Engineer: A histidine on the target meets aromatic, aliphatic and acidic side chains of our helical minibinder. The target is a dynein heavy chain linker domain-containing protein from Timema, possibly just one domain of it.

Target: MADMLLPYKKLYENASEFMTKHEMWMSSQVGSFDPEAIDTDVATYFRTIYKLEKTFSDLPAVKQLSGTIRLKIEAFREHMPIVQTLGNPGMKDRHWERVSEIVGFPIKAGPDLTLAKSKEEVQDVMTEEKEDTSWRMMVMN

Starting binder: RRRRRRLIRILHRIVIPALRIAIRRLRRLIRRFEDDDDDDDDDEDDVQQVAAALKTVVKLIRIVARLARRLRRRRQ

The two are predicted to dock like this:
């Protein structure tokens, strides 16, 4: 009966809705939407997808797709607060130039920043710092 | 196997929560510039605090990335 299809339908509906909203958010300028509303929506998708992954672990297609979507949700949740913080219009170019001097690397932020552009810049920072021994000491200790 | 579970626990129970706290502090410091009357001369202390908070956020992001990479490499 239709009960065997229910987890696939629920997964498809939640995954497609998240992916649609994710694309909309990524193409939007930072600060054009409410971060609390986004976090509420994303938390709901995360909870539903996580439950599907655990409840139907015996269905390989459901488990695999749910896990892929969950990882995308987690990555978005980790980067969103950083992006929103960097896009605050109260900080002017002169402030960001001074911050860049103090931290020792250029920071490209401002009101024209989009979520997609901000995510690329964060990834570049993460991959360019290859010889930072201080984080290694913190992890090992 | 046991080391992997310990690394996962450290990431989710310690490092990620610390990162979220550090980001919240950075956001709070940057918000101080929202009410500014365009006063160029008094911002240096606030800029110094923003820079320090940003260094902490960057450090934690790098720790997350290194832990995540180690967890993926042990999936063979």
């Amino acid at each position: 009966m239709a009960d065997m299809l229910l987890p696939y339908k629920k997964l498809y509906e939640n995954a497609s809705e998240f992916m649609t909203k994710h694309e909309m958010w990524m193409s939007s300028q930072v600060g054009s939407f409410d971060p609390e509303a986004i976090d509420t929506d994303v938390a709901t998708y995360f909870r539903t997808i996580y439950k599907l992954e655990k409840t139907f672990s015996d269905l390989p297609a459901v488990k695999q797709l749910s896990g892929t979507i969950r990882l995308k949700i987690e990555a978005f949740r980790e980067h969103m607060p950083i992006v929103q913080t960097l896009g605050n219009p109260g900080m002017k170019d002169r402030h960001w130039e001074r911050v860049s001097e103090i931290v020792g690397f250029p920071i490209k932020a401002g009101p024209d920043l989009t979520l997609a552009k901000s995510k690329e810049e964060v990834q570049d920072v993460m991959t360019e710092e290859k010889e930072d021994t201080s984080w290694r000491m913190m992890v090992m200790n | 196997r046991r080391r992997r579970r310990r690394l996962i626990r450290i990431l989710h129970r310690i490092v990620i929560p610390a990162l979220r706290i550090a980001i919240r502090r950075l956001r709070r410091l940057i918000r101080r510039f929202e009410d500014d009357d365009d006063d160029d001369d008094d911002d240096e202390d606030d800029v110094q605090q923003v820079a320090a908070a940003l260094k902490t956020v960057v450090k934690l992001i790098r720790i997350v990335a290194r832990l995540a990479r180690r967890l993926r490499r042990r999936r063979q």

Analyst: That is target H95, touched by binder F33 in helix 1 and by D43 and V47 in helix 2. All structures and binding effects here are computed predictions, not laboratory measurements. Residues belong to the binder unless marked as the target's, and each step starts from the baseline, the best design so far.

Engineer: Could you check whether R27I, E34D, K55L and L67R give the target a stronger partner?

Analyst: No, a far weaker one is predicted, with no reliable placement. In the baseline, R27 rests on target T85, K55 on target V103, and E34 hydrogen-bonds to target N88. The shorter aspartate may not reach, though any of these mutations could contribute.

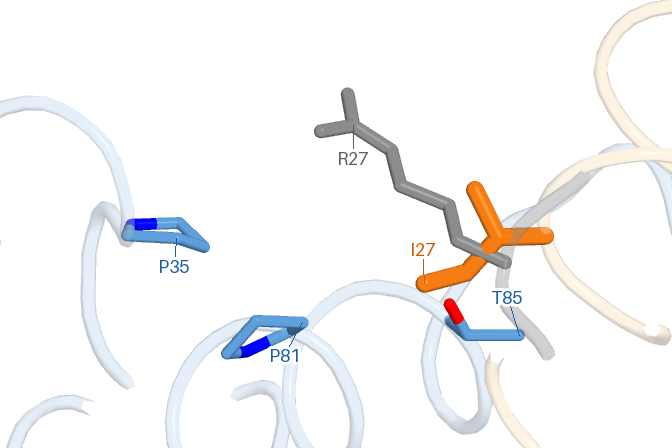
R27I near target P81 and T85, with the old side chain gray, the new orange and target residues blue. Dashes in these pictures mark polar contacts in a single prediction; a bond that most other predictions lack is treated as absent in the text.

Engineer: Does the L26F, K55D, R62N variant bind less well than the baseline?

Analyst: Yes, far less well in the prediction, which leaves its position uncertain. R62N gives up the charge that pairs with target E129, while K55D puts an acid by hydrophobic target V103. Both could be costly.

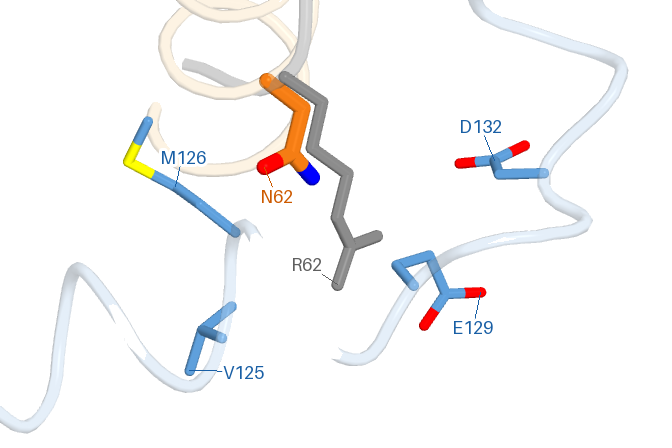
R62N overlaid on the earlier pose, near target M126 and E129.

Engineer: Could L26N, Q48N, A51T and V64Q boost binding?

Analyst: No, predicted binding drops sharply, and no dependable complex emerges. L26 lies against target T85, and Q48 and A51 against target I102. Shorter or more polar replacements may cover those surfaces poorly. V64 has no consistent contact to lose.

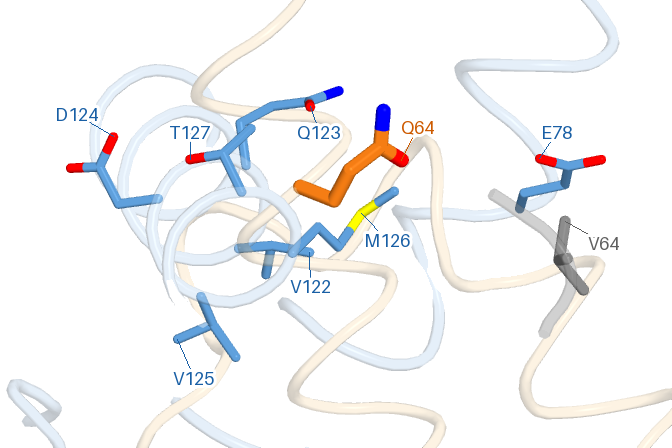
V64Q overlaid on the earlier pose, near target E78 and M126.

Engineer: Is binding gained or reduced with E34L and R66F?

Analyst: Greatly reduced in the model, with no trustworthy pose. Leucine cannot make E34's hydrogen bond to target N88. Since R66 has no regular partner, that bond is the more obvious suspect.

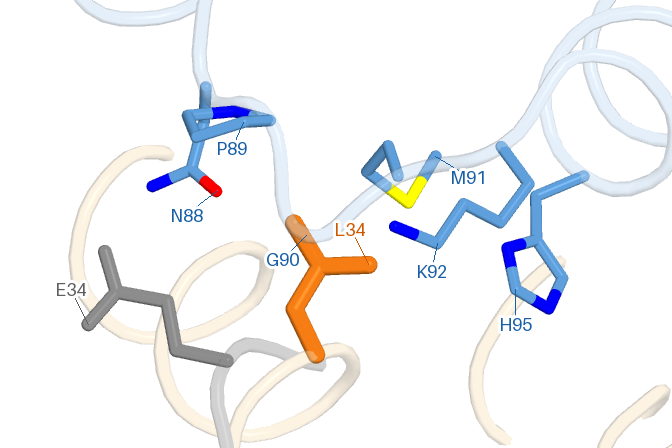
E34L overlaid on the earlier pose, near target N88 and G90.

Engineer: Do F33G and K59R make a stronger partner?

Analyst: No, the computed partner is much weaker and cannot be placed reliably. F33 covers target G90, M91 and H95, while K59 makes no lasting contact. Glycine removes the whole ring and may also loosen helix 1.

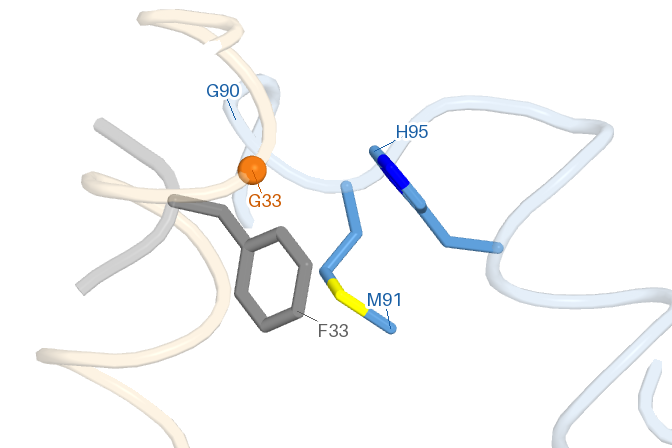
F33G overlaid on the earlier pose, near target G90, M91 and H95.

Engineer: Does the I30F, D40S, L54F, R66H variant bind less well?

Analyst: Yes, it is expected to bind far less well, and its contacts are unresolved. I30 nestles among target T85, N88, M91 and W96, and L54 meets target I107, so rings might crowd either spot. D40S also gives up a salt bridge to target R94.

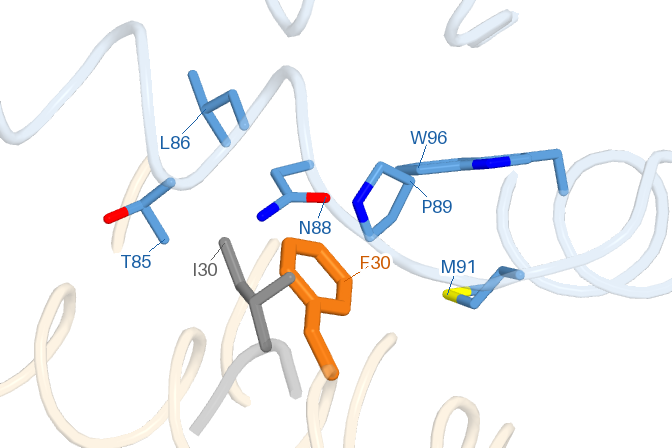
I30F among target T85, N88, M91 and W96.

Engineer: Could V58G, A65K and L67Q strengthen binding?

Analyst: No, modelled binding falls steeply, with no clear pose. The original residues only graze target F105, M126 and V139, respectively, so contacts explain little. Glycine may destabilize helix 2.

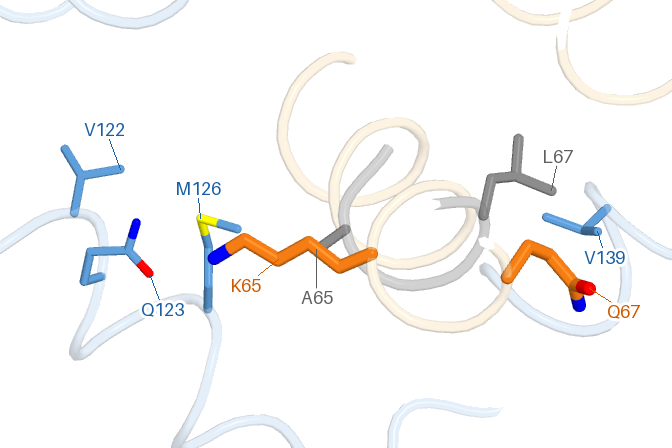
A65K and L67Q overlaid on the earlier pose, near target M126 and V139.

Engineer: Is binding gained or reduced with R27Q, A68R and R75M?

Analyst: Gained, by prediction, and this becomes the baseline. Where A68 has no steady partner, R68 forms salt bridges with target E74 and E78. Q27 keeps the contact with target T85, and M75 skims target E53 and R70. The pose shifts, and V58 settles against target V125. A long cation reaching an acidic patch plausibly helps, but this step does not isolate it.

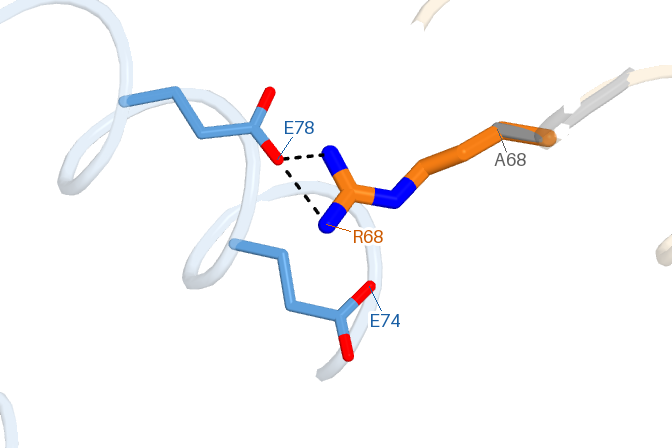
A68R near target E74 and E78, with the old binder overlaid on the new pose.

Engineer: Would I30L, F33W and R66Y give the target a stronger partner?

Analyst: No, a much weaker one in the model, without a credible pose. I30 and F33 both lean on target M91. Different branching beside a larger ring may spoil their fit, even though both remain hydrophobic.

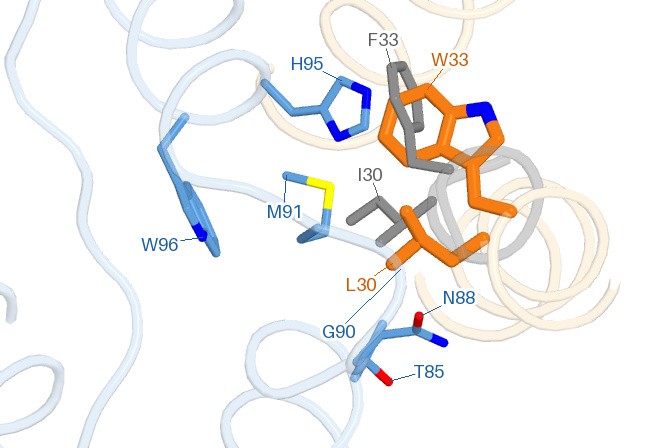
I30L and F33W near target M91, H95 and W96.

Engineer: Does the E44Q, A51N variant bind less well?

Analyst: Yes, predicted binding is far poorer and the placement uncertain. E44Q neutralizes the salt-bridge partner of target R98, and A51N brings a larger, polar group against target I102. Either might account for it.

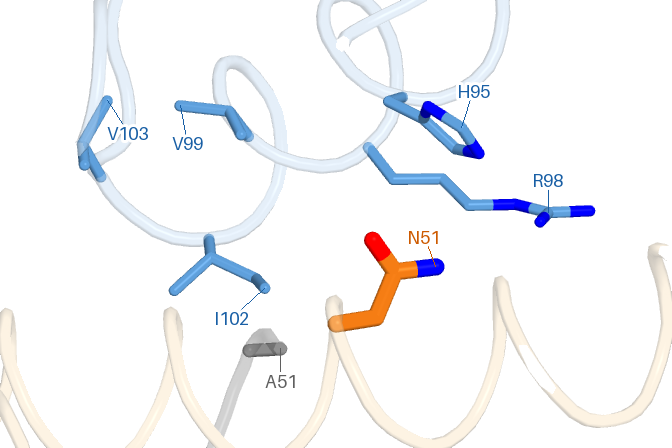
A51N near target V99, I102 and V103.

Engineer: Could A51Y and V64I boost affinity?

Analyst: No, a large loss is predicted, with no settled arrangement. A51 sits against target I102, where tyrosine may be too bulky to let the helices meet. V64 only brushes target E78, making it a less likely cause.

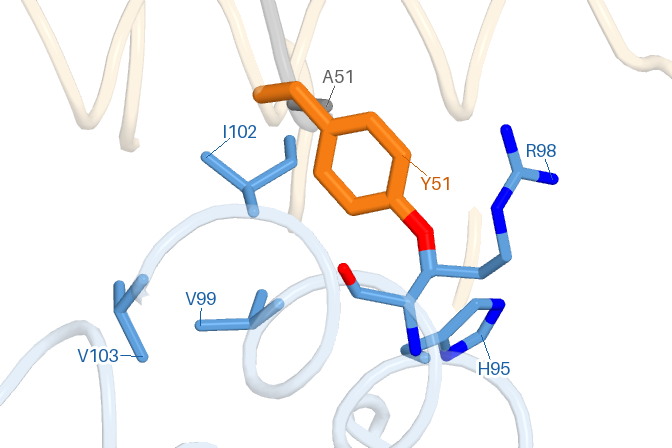
A51Y near target R98, V99 and I102.

Engineer: Is binding gained or reduced with F33L, V58D and R72M?

Analyst: Heavily reduced in the prediction, leaving the new contacts unknown. Leucine lacks the flat face F33 offers target G90, M91 and H95, and V58D may bury a charge against target V125. R72's contact with target L71 could suffer too.

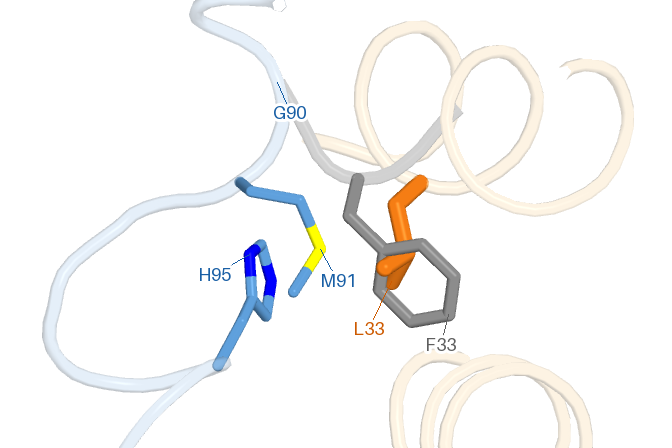
F33L near target G90, M91 and H95.

Engineer: Can you check whether E34N, A51L, R66F and R68K make a stronger partner?

Analyst: They make a far weaker one in the model, with no reliable docking. Asparagine may fall short of target N88, and leucine may crowd target I102. Lysine keeps R68's charge but might not span target E74 and E78 as arginine does.

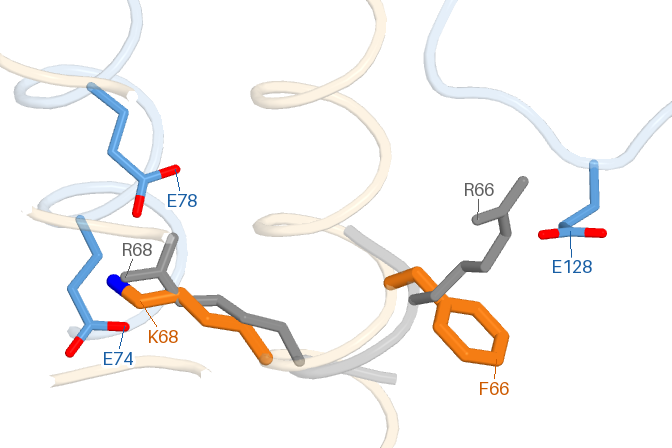
R68K and R66F overlaid on the earlier pose, near target E74, E78 and E128.

Engineer: Does the R31K, F33H, R62Y variant bind less well?

Analyst: Yes, far less well as computed, and its pose is doubtful. R31 and R62 merely graze target N88 and V125, respectively. That points tentatively to F33H, which offers target M91 a smaller, more polar ring.

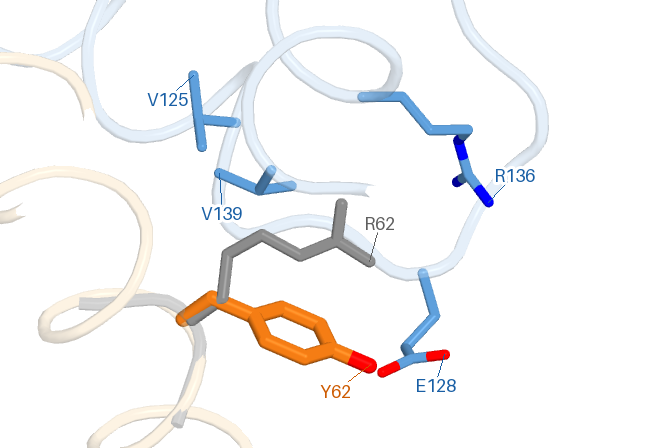
R62Y overlaid on the earlier pose, near target V125 and E128.

Engineer: Could I30V and V58F boost binding?

Analyst: Yes, predicted binding improves, and both are carried forward. V30 keeps target T85, N88 and M91 but loses target W96. F58 retains target V125 and extends onto target F105 and I107, perhaps filling a hydrophobic patch too wide for valine. Nearby, A51 gains target V99, and K55 now touches target I102 and hydrogen-bonds to its backbone. The mutations' shares cannot be separated.

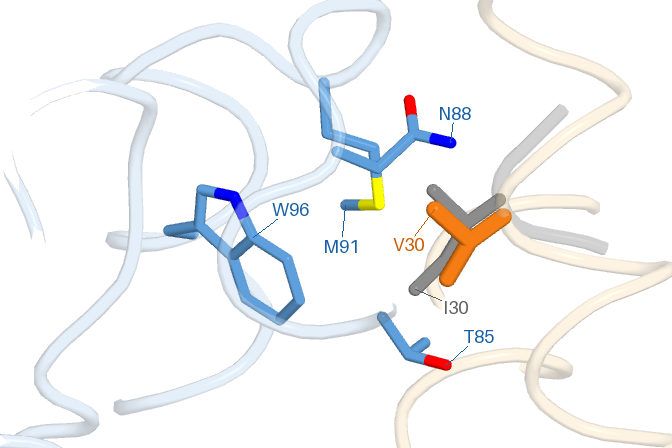
I30V among target T85, N88, M91 and W96.

Engineer: Is binding gained or reduced with L26N, A51L and R62N?

Analyst: Sharply reduced in the model, with no convincing complex. A51 now fits against target V99 and I102, probably leaving little room for leucine. The asparagines may also forfeit L26's packing against target T85 and R62's hydrogen bonds to the backbone of target V125 and K130.

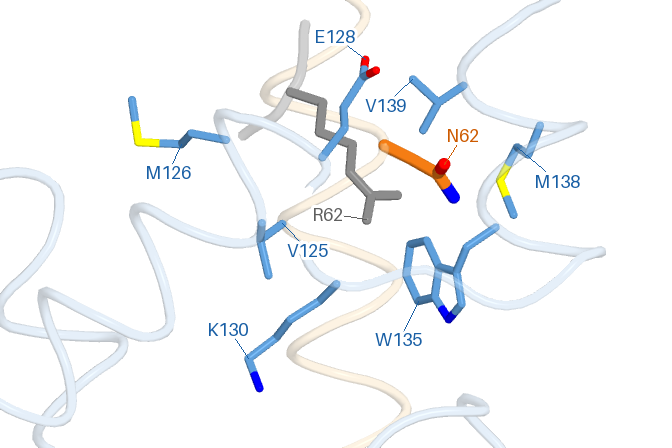
R62N overlaid on the earlier pose, near target V125 and K130.

Engineer: Do L26S, E34S and R66L give the target a stronger partner?

Analyst: No, a weaker one is predicted. S26 hardly reaches target T85, and S34 loses the hydrogen bond to target N88, suggesting serine is too short at both. R66L trades a salt bridge with target E128 for packing against target W135. L54 gains target W96, but L54 and F58 both leave target I107, and K55 stops packing against target I102.

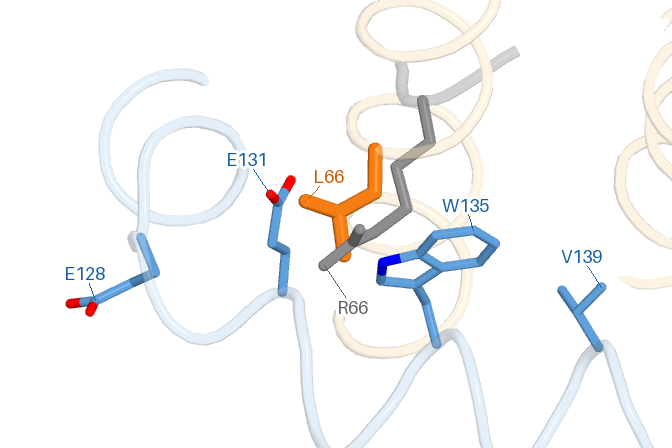
R66L near target E128 and W135.

Engineer: Does the D43E, K55R, K59R, I61Y variant bind less well?

Analyst: No, it is predicted to bind better and becomes the baseline. E43 keeps D43's hydrogen bond to target H95, packs against that ring and adds a salt bridge to target R94. R55 preserves the contacts with target I102 and V103, and R59 has no stable partner. Y61 holds target V122 and M126 but loses target I82. Glutamate's extra reach is a plausible explanation, though untested alone.

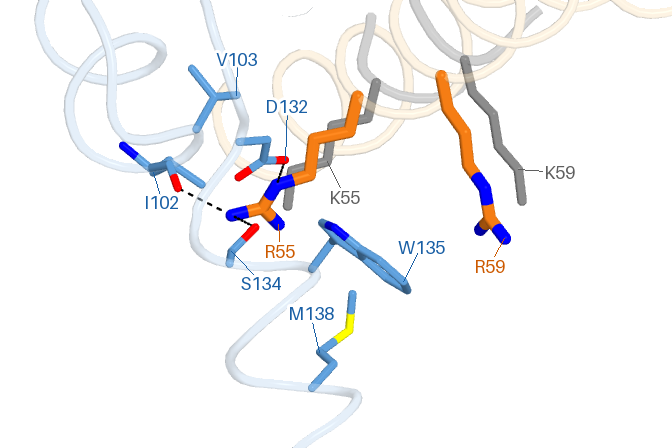
K55R and K59R with target I102, V103 and W135.

Engineer: Could R31A, V47A and A51G boost binding?

Analyst: No, expected binding falls greatly. A47 keeps target R98 but loses target H95, and G51 only skims target V99, I102 and V103. Position 31 still just brushes target N88. The pose shifts: L54 and Y61 gain contacts, while R62 and A65 lose their packing on target V125 and M126. The smaller residues probably leave the interface underfilled.

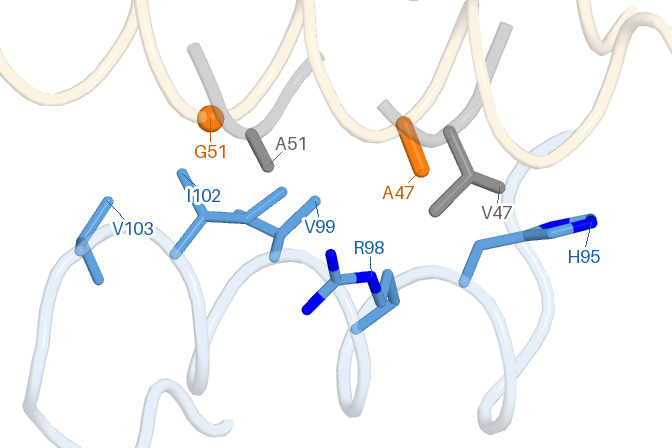
V47A and A51G near target H95, R98, V99 and I102.

Engineer: Which design comes out best overall?

Analyst: The one carrying R27Q, V58F, I30V, A68R, R75M, D43E, K55R, K59R and I61Y. It is predicted to bind far better than the start, with a confidently modelled interface.

Final binder: RRRRRRLIRILHRIVIPALRIAIRRLQRLVRRFEDDDDDDDDEEDDVQQVAAALRTVFRLYRIVARLRRRLRRRMQ

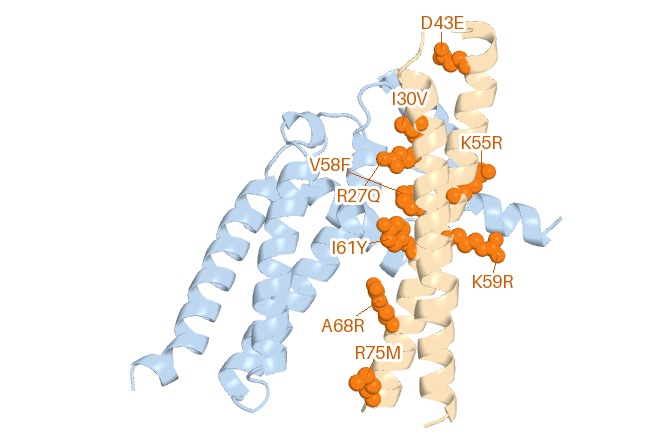
The final complex, with the target pale blue, the binder pale orange and side chains that differ from the start as orange spheres.

Engineer: So what does this target want from a binder?

Analyst: The predictions favor a closely fitted hydrophobic face bordered by long polar side chains. On helix 1, that means aliphatic I23, L26 and V30 along target P81, I82, T85 and M91, with F33's ring by target H95. On helix 2, V47, V50 and small A51 follow the target helix from H95 to I102, while L54 and aromatic F58 and Y61 cover target F105, I107, V122, V125 and M126.

Around that face, they favor glutamates at 34, 43 and 44 for target N88, R94, H95 and R98, and a long hydrogen-bond donor at 55 for the backbone of target I102. R68 reaches target acids when introduced, but is not among the final interface's main contacts.

They disfavor replacing F33 or E34, making A51 larger or smaller, and putting short polar residues at 26 or glycine or aspartate at 58. Every step combines mutations, so these preferences are inferences from the overall pattern.